Client: A threonine on one of the target's loops meets side chains from all three CDRs of my nanobody. The target is a C-type lysozyme inhibitor domain-containing protein from Alphaproteobacteria.

Target: MRTPEIRSLFQNALLLAAASYLLAGCDELTRFTQERYECGNNPNGLVEIDFREFKKGSEAAVTFTDETIKMPIIESSDERFTLASQGLIVRVDRGSGTIRLTRGTSYRNVKCKKSKFRM

Starting nanobody: QVQLVESGGGLVQAGGSLRLSCAASGSTFSLYSMGWYRQAPGKQRDFLAVITSDGITTYADSVKGRFTISRDNAKNTAYLQMNSLKVEDTAVYYCAASSGSSGSKEYWGQGTQVTVSS

Backbone model:
Amino acid sequence: MRTPEIRSLFQNALLLAAASYLLAGCDELTRFTQERYECGNNPNGLVEIDFREFKKGSEAAVTFTDETIKMPIIESSDERFTLASQGLIVRVDRGSGTIRLTRGTSYRNVKCKKSKFRM
Amino acid sequence: QVQLVESGGGLVQAGGSLRLSCAASGSTFSLYSMGWYRQAPGKQRDFLAVITSDGITTYADSVKGRFTISRDNAKNTAYLQMNSLKVEDTAVYYCAASSGSSGSKEYWGQGTQVTVSS
Repeated sequence: MRTPEIRSLFQNALLLAAASYLLAGCDELTRFTQERYECGNNPNGLVEIDFREFKKGSEAAVTFTDETIKMPIIESSDERFTLASQGLIVRVDRGSGTIRLTRGTSYRNVKCKKSKFRM
Repeated sequence: QVQLVESGGGLVQAGGSLRLSCAASGSTFSLYSMGWYRQAPGKQRDFLAVITSDGITTYADSVKGRFTISRDNAKNTAYLQMNSLKVEDTAVYYCAASSGSSGSKEYWGQGTQVTVSS
């Protein structure tokens, strides 16, 4: 069973689990999600993309068979994530789980399975 | 098929700026990803920047914040704005284009010399 880790935003960790949201009572209730894209057959060696934060400027972990790299989110919407670093662009279609990997001027599409995680 | 011609290179003092242009001949420029690379003598060709057909960009860390890639599809031209130039930016700069899918032919310009003097 995969349990999403709550990434402490600056506010909640400093308040020692006291919920700052009135609607949630005393619980530290955050609507956070983790999204993970697990990839099967793929000639590029992409194993997984793991989003623990969805905000532009946050990082996602991109795991290849031989390394994991952290890439900044440069676009984030309900439909798409775009990651870009050092000549690699990773575009995630959040509806289909299709990942476009662009390196230099060329790209490949990789189909991955999306999993969502909540508190 | 597709020809790429770079321009705008030359001699510039460190700290200065240059704008490179890459003019493409061909009817489908708007479908291409465009990239800039450079090669100094005795070194491998280095990636600098790419702009996809729909405008997504990324940069090599060595030039991020100083270089900006852009495109003007109406003029079939890609640009590299280079600011805060350093002596180590001295190289031949190449433009490249591809329609993007793996196995697609990649087109290259002949290159333009950029020399940064201290």

Consultant: That is target Thr105, numbering each chain sequentially rather than by an antibody scheme. The structures here are computed, so every effect on binding is a prediction, not a measurement.

Client: Would the nanobody bind better or worse after G100S, in CDR3?

Consultant: Neither; it is predicted to be similar. Gly100 grazes target Ser106 and Tyr107, while serine makes a backbone hydrogen bond to Tyr107. Other new hydrogen bonds bring no evident benefit, and the starting design remains the incumbent.

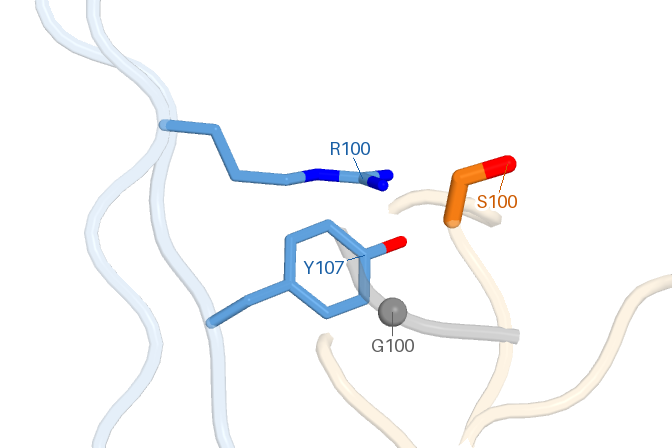
G100S near target Arg100 and Tyr107, with old side chains gray, new ones orange and target residues blue. The close-ups each come from a single predicted structure, whose polar contacts are dashed; the discussion ignores those that don't recur across predictions.

Client: Is S98T, also in CDR3, expected to enhance or reduce affinity?

Consultant: It is expected to do neither. Serine and threonine both rest against target Thr105, so an extra methyl seems tolerated. Ser98 stays.

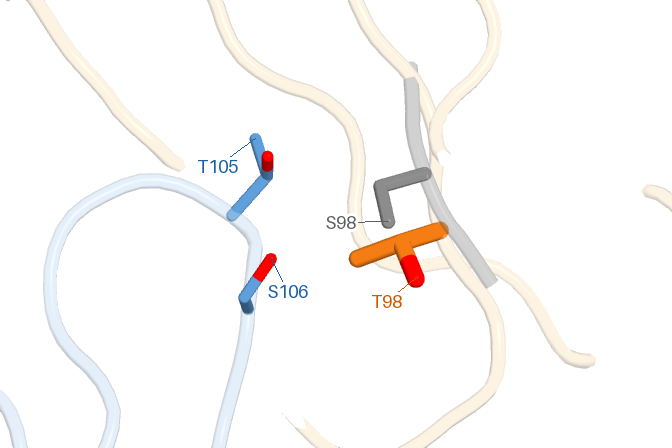
S98T beside target Thr105 and Ser106.

Client: Would the CDR2 candidate V50I be preferred over the incumbent?

Consultant: No, the incumbent is predicted to bind far better. Val50 lies against target Gly104 and Thr105, and isoleucine yields no reliable pose. Space against that loop may be tight.

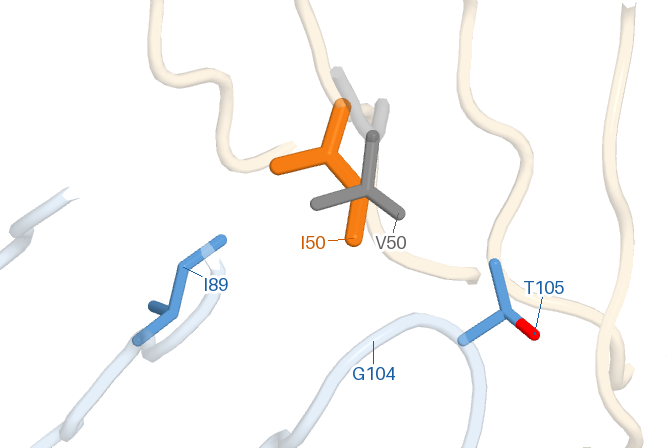
V50I with target Ile89, Gly104 and Thr105.

Client: Is binding better or worse with M34Q in CDR1 plus G100F?

Consultant: Far worse, by prediction. Met34 only brushes target Thr105, as Gly100 does Ser106 and Tyr107. The candidate has no convincing placement, and neither change can be blamed alone.

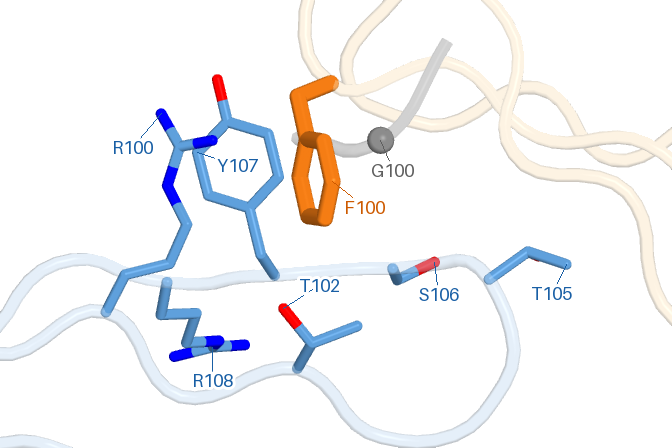
G100F, overlaid on the earlier pose, near target Arg100, Ser106 and Tyr107.

Client: Should S98I raise or lower affinity?

Consultant: It is expected to lower it sharply. Ser98 sits against target Thr105, but isoleucine leaves the pose uncertain. Since threonine is tolerated, greater bulk or the missing hydroxyl may be responsible.

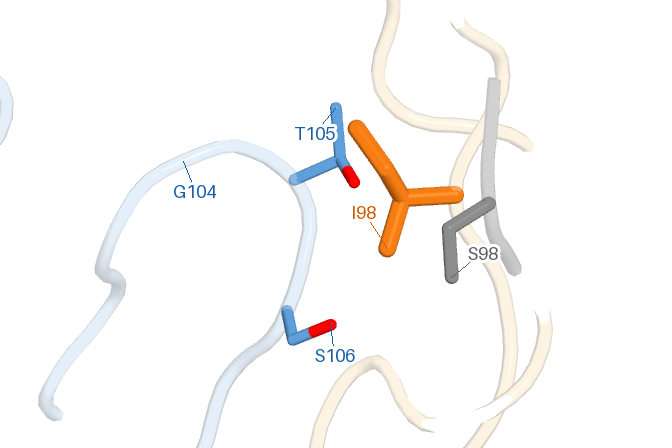
S98I, overlaid on the earlier pose, beside target Gly104, Thr105 and Ser106.

Client: Would T57S, in CDR2, be preferred?

Consultant: No; neither version is predicted to bind better. Thr57 hardly reaches target Ala84 and serine has no lasting contact, so the methyl seems unimportant.

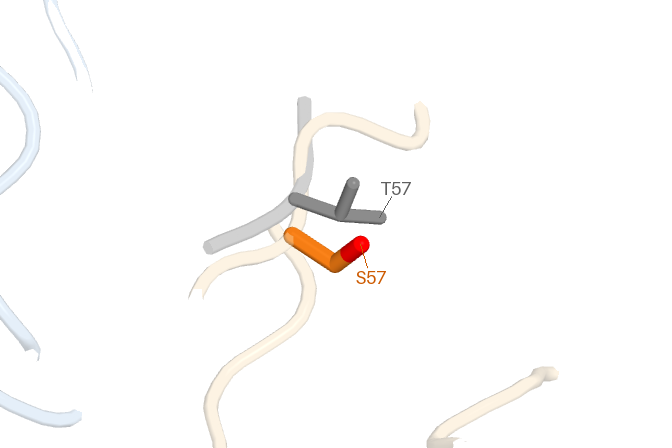
T57S, with no target residue close enough to draw.

Client: Would T52I with I56H, both in CDR2, bind better or worse?

Consultant: About equally, as modelled. Ile52 packs against target Ile89, which threonine only skims. His56 keeps isoleucine's contact with target Ile74 but trades Ile89 for Glu75 and Thr82. Neither change is kept.

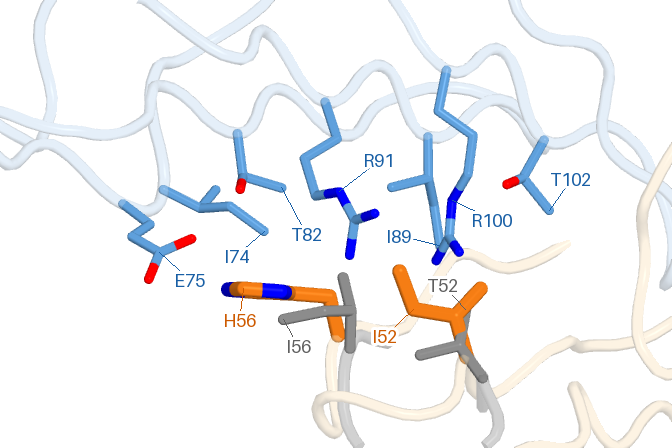
T52I and I56H among target Ile74, Glu75, Thr82 and Ile89.

Client: Is T58L, in CDR2, likely to enhance or reduce affinity?

Consultant: A large reduction is expected. Thr58 hydrogen-bonds to the backbone of target Ser85 and nestles against Gly87, Leu88 and Ile89. Leucine gives no dependable pose, perhaps because it is bulkier and cannot make that bond.

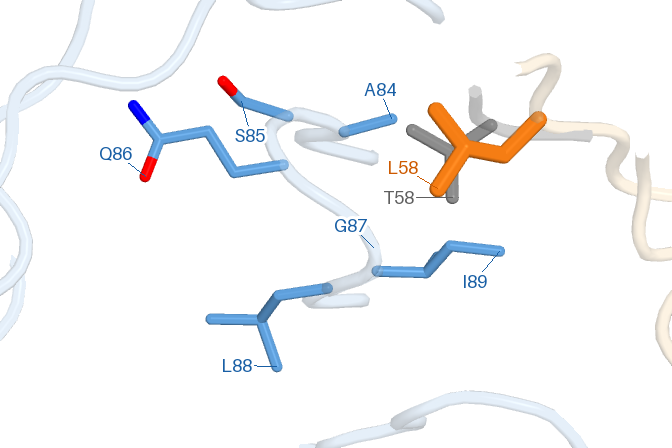
T58L beside target Ser85, Gly87, Leu88 and Ile89.

Client: Would S33A, in CDR1, beat the incumbent?

Consultant: No, predicted binding is similar, so serine stays. Both residues touch target Thr105, suggesting that the serine hydroxyl adds little.

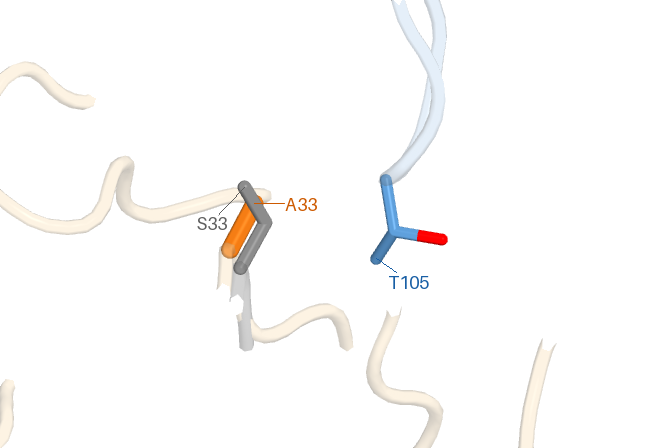
S33A next to target Thr105.

Client: Is binding better or worse after S33H?

Consultant: Better, the predictions say, making this the new incumbent. Histidine keeps the contact with target Thr105, reaches Thr102 and Tyr107, and hydrogen-bonds to Thr102. Its ring plausibly covers surface that serine cannot. Binder Tyr37 and Ser98 also gain hydrogen bonds to target Thr105, while binder Glu106 loses one.

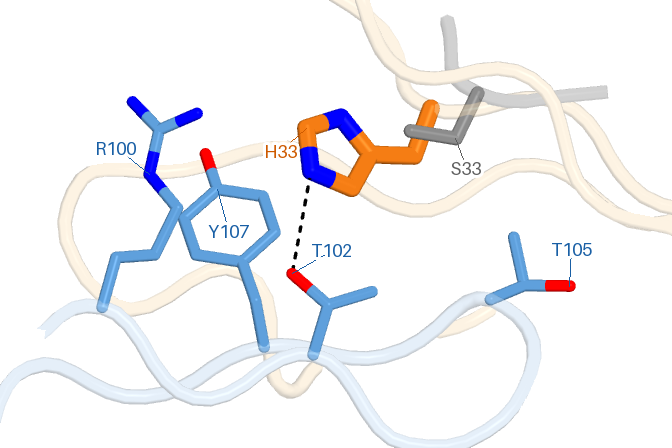
S33H with target Thr102, Thr105 and Tyr107.

Client: Should T58S, together with S104R in CDR3, raise or lower affinity?

Consultant: It is expected to raise it, and both changes carry forward. In the incumbent, Thr58 bonds to the backbone of target Gln86. Ser58 bonds to those of Gly87 and Leu88 instead, and binder Tyr59 gains a backbone-to-backbone bond with Gly87. Losing the methyl may let the chains fit more closely. Arg104 has no stable contact, whereas Ser104 grazes target Ser106 and Tyr107.

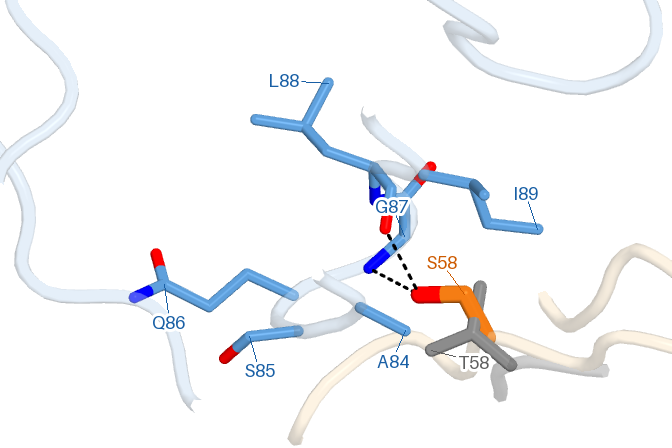
T58S beside target Gln86, Gly87, Leu88 and Ile89.

Client: Would V50I with G100E be preferred over this incumbent?

Consultant: No, its predicted binding is far worse. Ile50 adds target Thr105 to valine's Gly104 contact. Glu100, replacing a scarcely engaged glycine, forms a salt bridge with target Arg100 and a backbone bond to Tyr107. Binder His33 loses its Thr105 contact, but the contacts do not readily explain so large a drop.

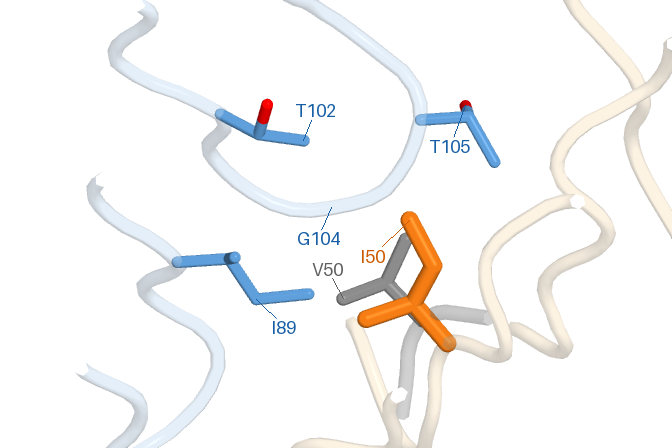
V50I near target Ile89, Thr102, Gly104 and Thr105.

Client: Better or worse with D54V in CDR2 and S99E in CDR3?

Consultant: Much worse, as computed. Valine gives up Asp54's salt bridge to target Arg91 and finds no steady partner. Position 99 goes from brushing target Tyr107 to a backbone bond with it, and binder His33 loses target Thr105. The lost charge pair is a plausible cause, though it is not isolated.

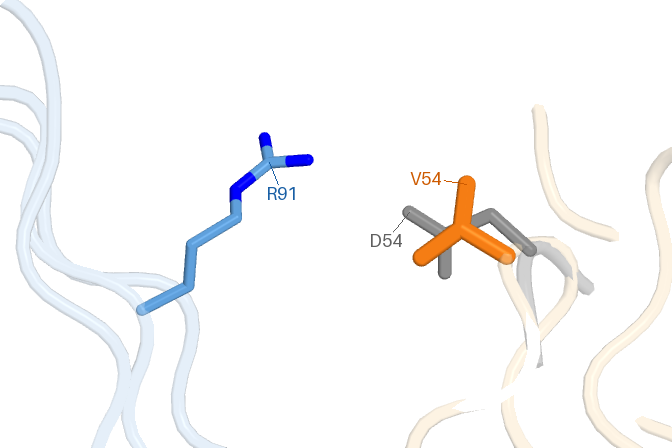
D54V with target Arg91.

Client: Is V50L plus S58L expected to enhance or reduce affinity?

Consultant: It is expected to reduce it greatly. Val50 touches target Gly104 and Ser58 bonds to the target backbone, but the two leucines yield no trustworthy pose. Crowding at either position would fit the earlier candidates.

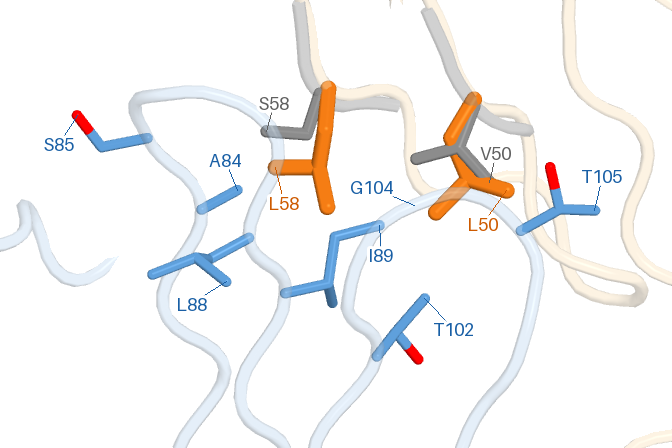
V50L and S58L, overlaid on the earlier pose, near target Leu88, Ile89 and Gly104.

Client: Would the reversion R104S be preferred?

Consultant: No; predicted binding is about equal, and Arg104 stays. Neither residue holds a target contact, though binder Gly100 gains a backbone bond with target Tyr107. This points to T58S as the source of the earlier gain.

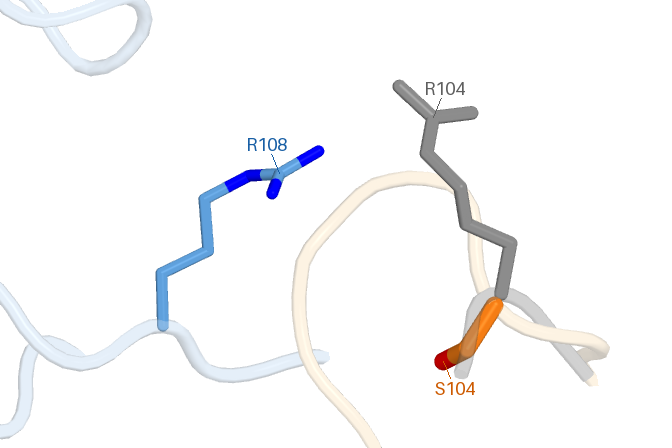
R104S near target Arg108.

Client: Would H33S with S58N bind better or worse?

Consultant: Far worse, in the predictions. Ser33 keeps target Thr105 but loses Tyr107. Asn58 retains the bond to target Leu88, but both it and binder Tyr59 lack the bonds to Gly87. Either change could be responsible, and a new salt bridge from binder Asp54 to target Arg80 apparently cannot compensate.

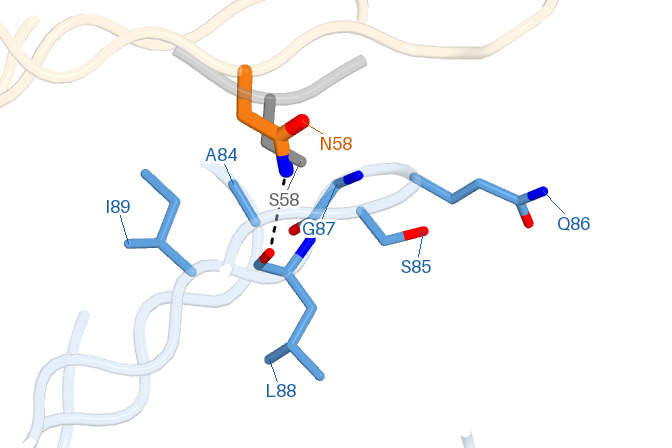
S58N beside target Gly87, Leu88 and Ile89.

Client: Should S58I strengthen or weaken binding?

Consultant: It is expected to weaken it severely. Isoleucine lacks the hydroxyl that bonds to target Gly87 and Leu88, and no credible pose emerges. As with leucine, a larger hydrophobic group seems ill suited to this stretch of backbone.

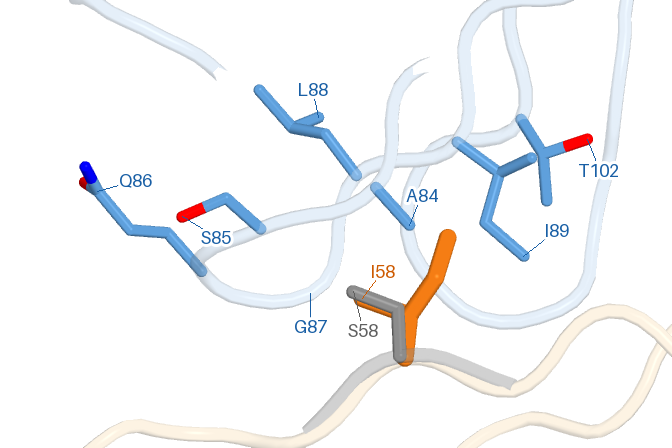
S58I, overlaid on the earlier pose, near target Gly87, Leu88 and Ile89.

Client: Would H33W with G100I displace the incumbent?

Consultant: No, the incumbent is predicted to bind far better. His33 rests on target Thr105 and Tyr107, and Gly100 skims Tyr107, but the candidate cannot be placed with confidence. Either larger side chain might be too bulky.

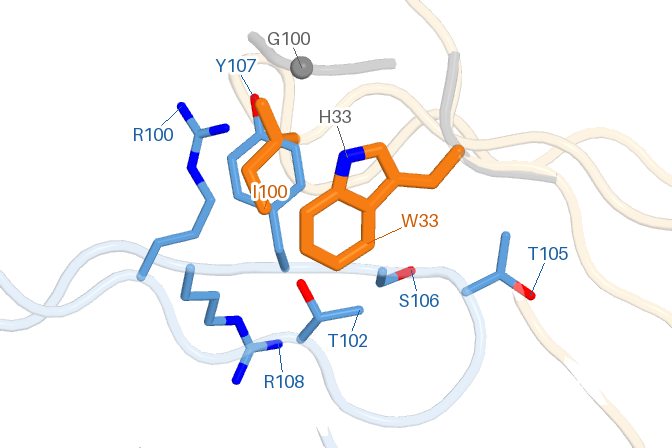
H33W and G100I, overlaid on the earlier pose, near target Thr102, Thr105 and Tyr107.

Client: Is binding better or worse after H33Y?

Consultant: Better, as modelled, and the change is kept. In the incumbent, His33 contacts target Thr105 and Tyr107. Tyrosine holds both, adds Thr102 and hydrogen-bonds to target Arg100. Its ring probably preserves the packing while its hydroxyl reaches farther.

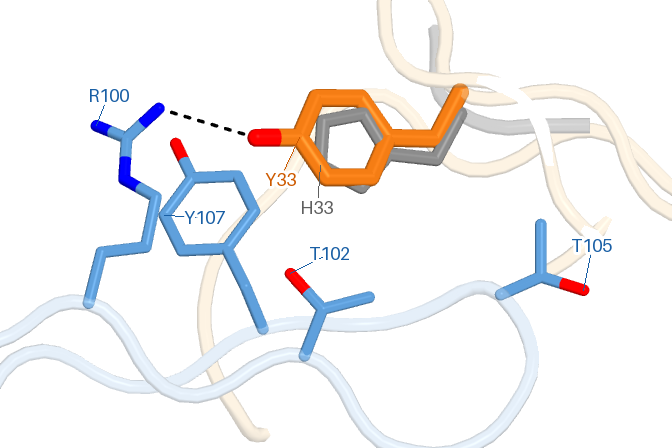
H33Y among target Arg100, Thr102, Thr105 and Tyr107.

Client: Which design comes out best overall?

Consultant: The one carrying S33Y, T58S and S104R. It is predicted to bind far better than the start, with a confidently modelled interface.

Final nanobody: QVQLVESGGGLVQAGGSLRLSCAASGSTFSLYYMGWYRQAPGKQRDFLAVITSDGITSYADSVKGRFTISRDNAKNTAYLQMNSLKVEDTAVYYCAASSGSSGRKEYWGQGTQVTVSS

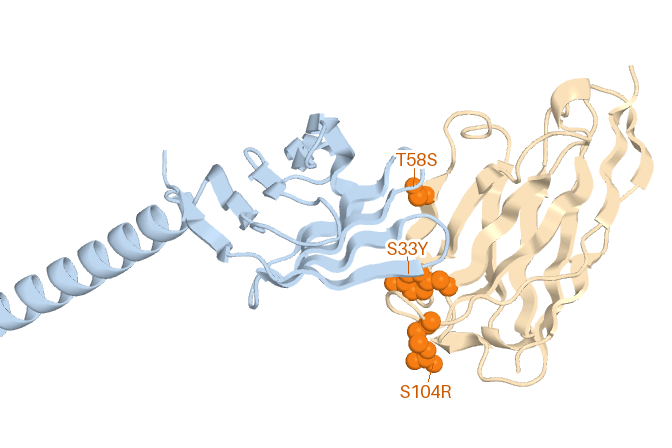
The final complex, with the target pale blue, the binder pale orange and the side chains changed by S33Y, T58S and S104R as orange spheres.

Client: What does this target want from a binder?

Consultant: The predictions favor an aromatic ring with a polar group at binder position 33, tyrosine best among those tried, covering target Thr102, Thr105 and Tyr107 and reaching Arg100. At binder position 58 they favor a small hydroxyl side chain, especially serine, bonding to the target backbone at Gly87 and Leu88.

Around these, binder Phe47, Val50 and Ile56 supply hydrophobic packing, Asp54 pairs with target Arg91, and Tyr37 bonds to target Thr105. Binder Ser102 holds target Tyr107 and Arg108, while position 98 accepts serine or threonine.

The predictions disfavor enlarging binder Val50, placing leucine or isoleucine at 58, and placing isoleucine at 98. Losing Asp54, tryptophan at 33 and large residues at 100 are also suspect, though each appears only alongside another change. Extra contacts alone, even salt bridges, do not ensure better predicted binding.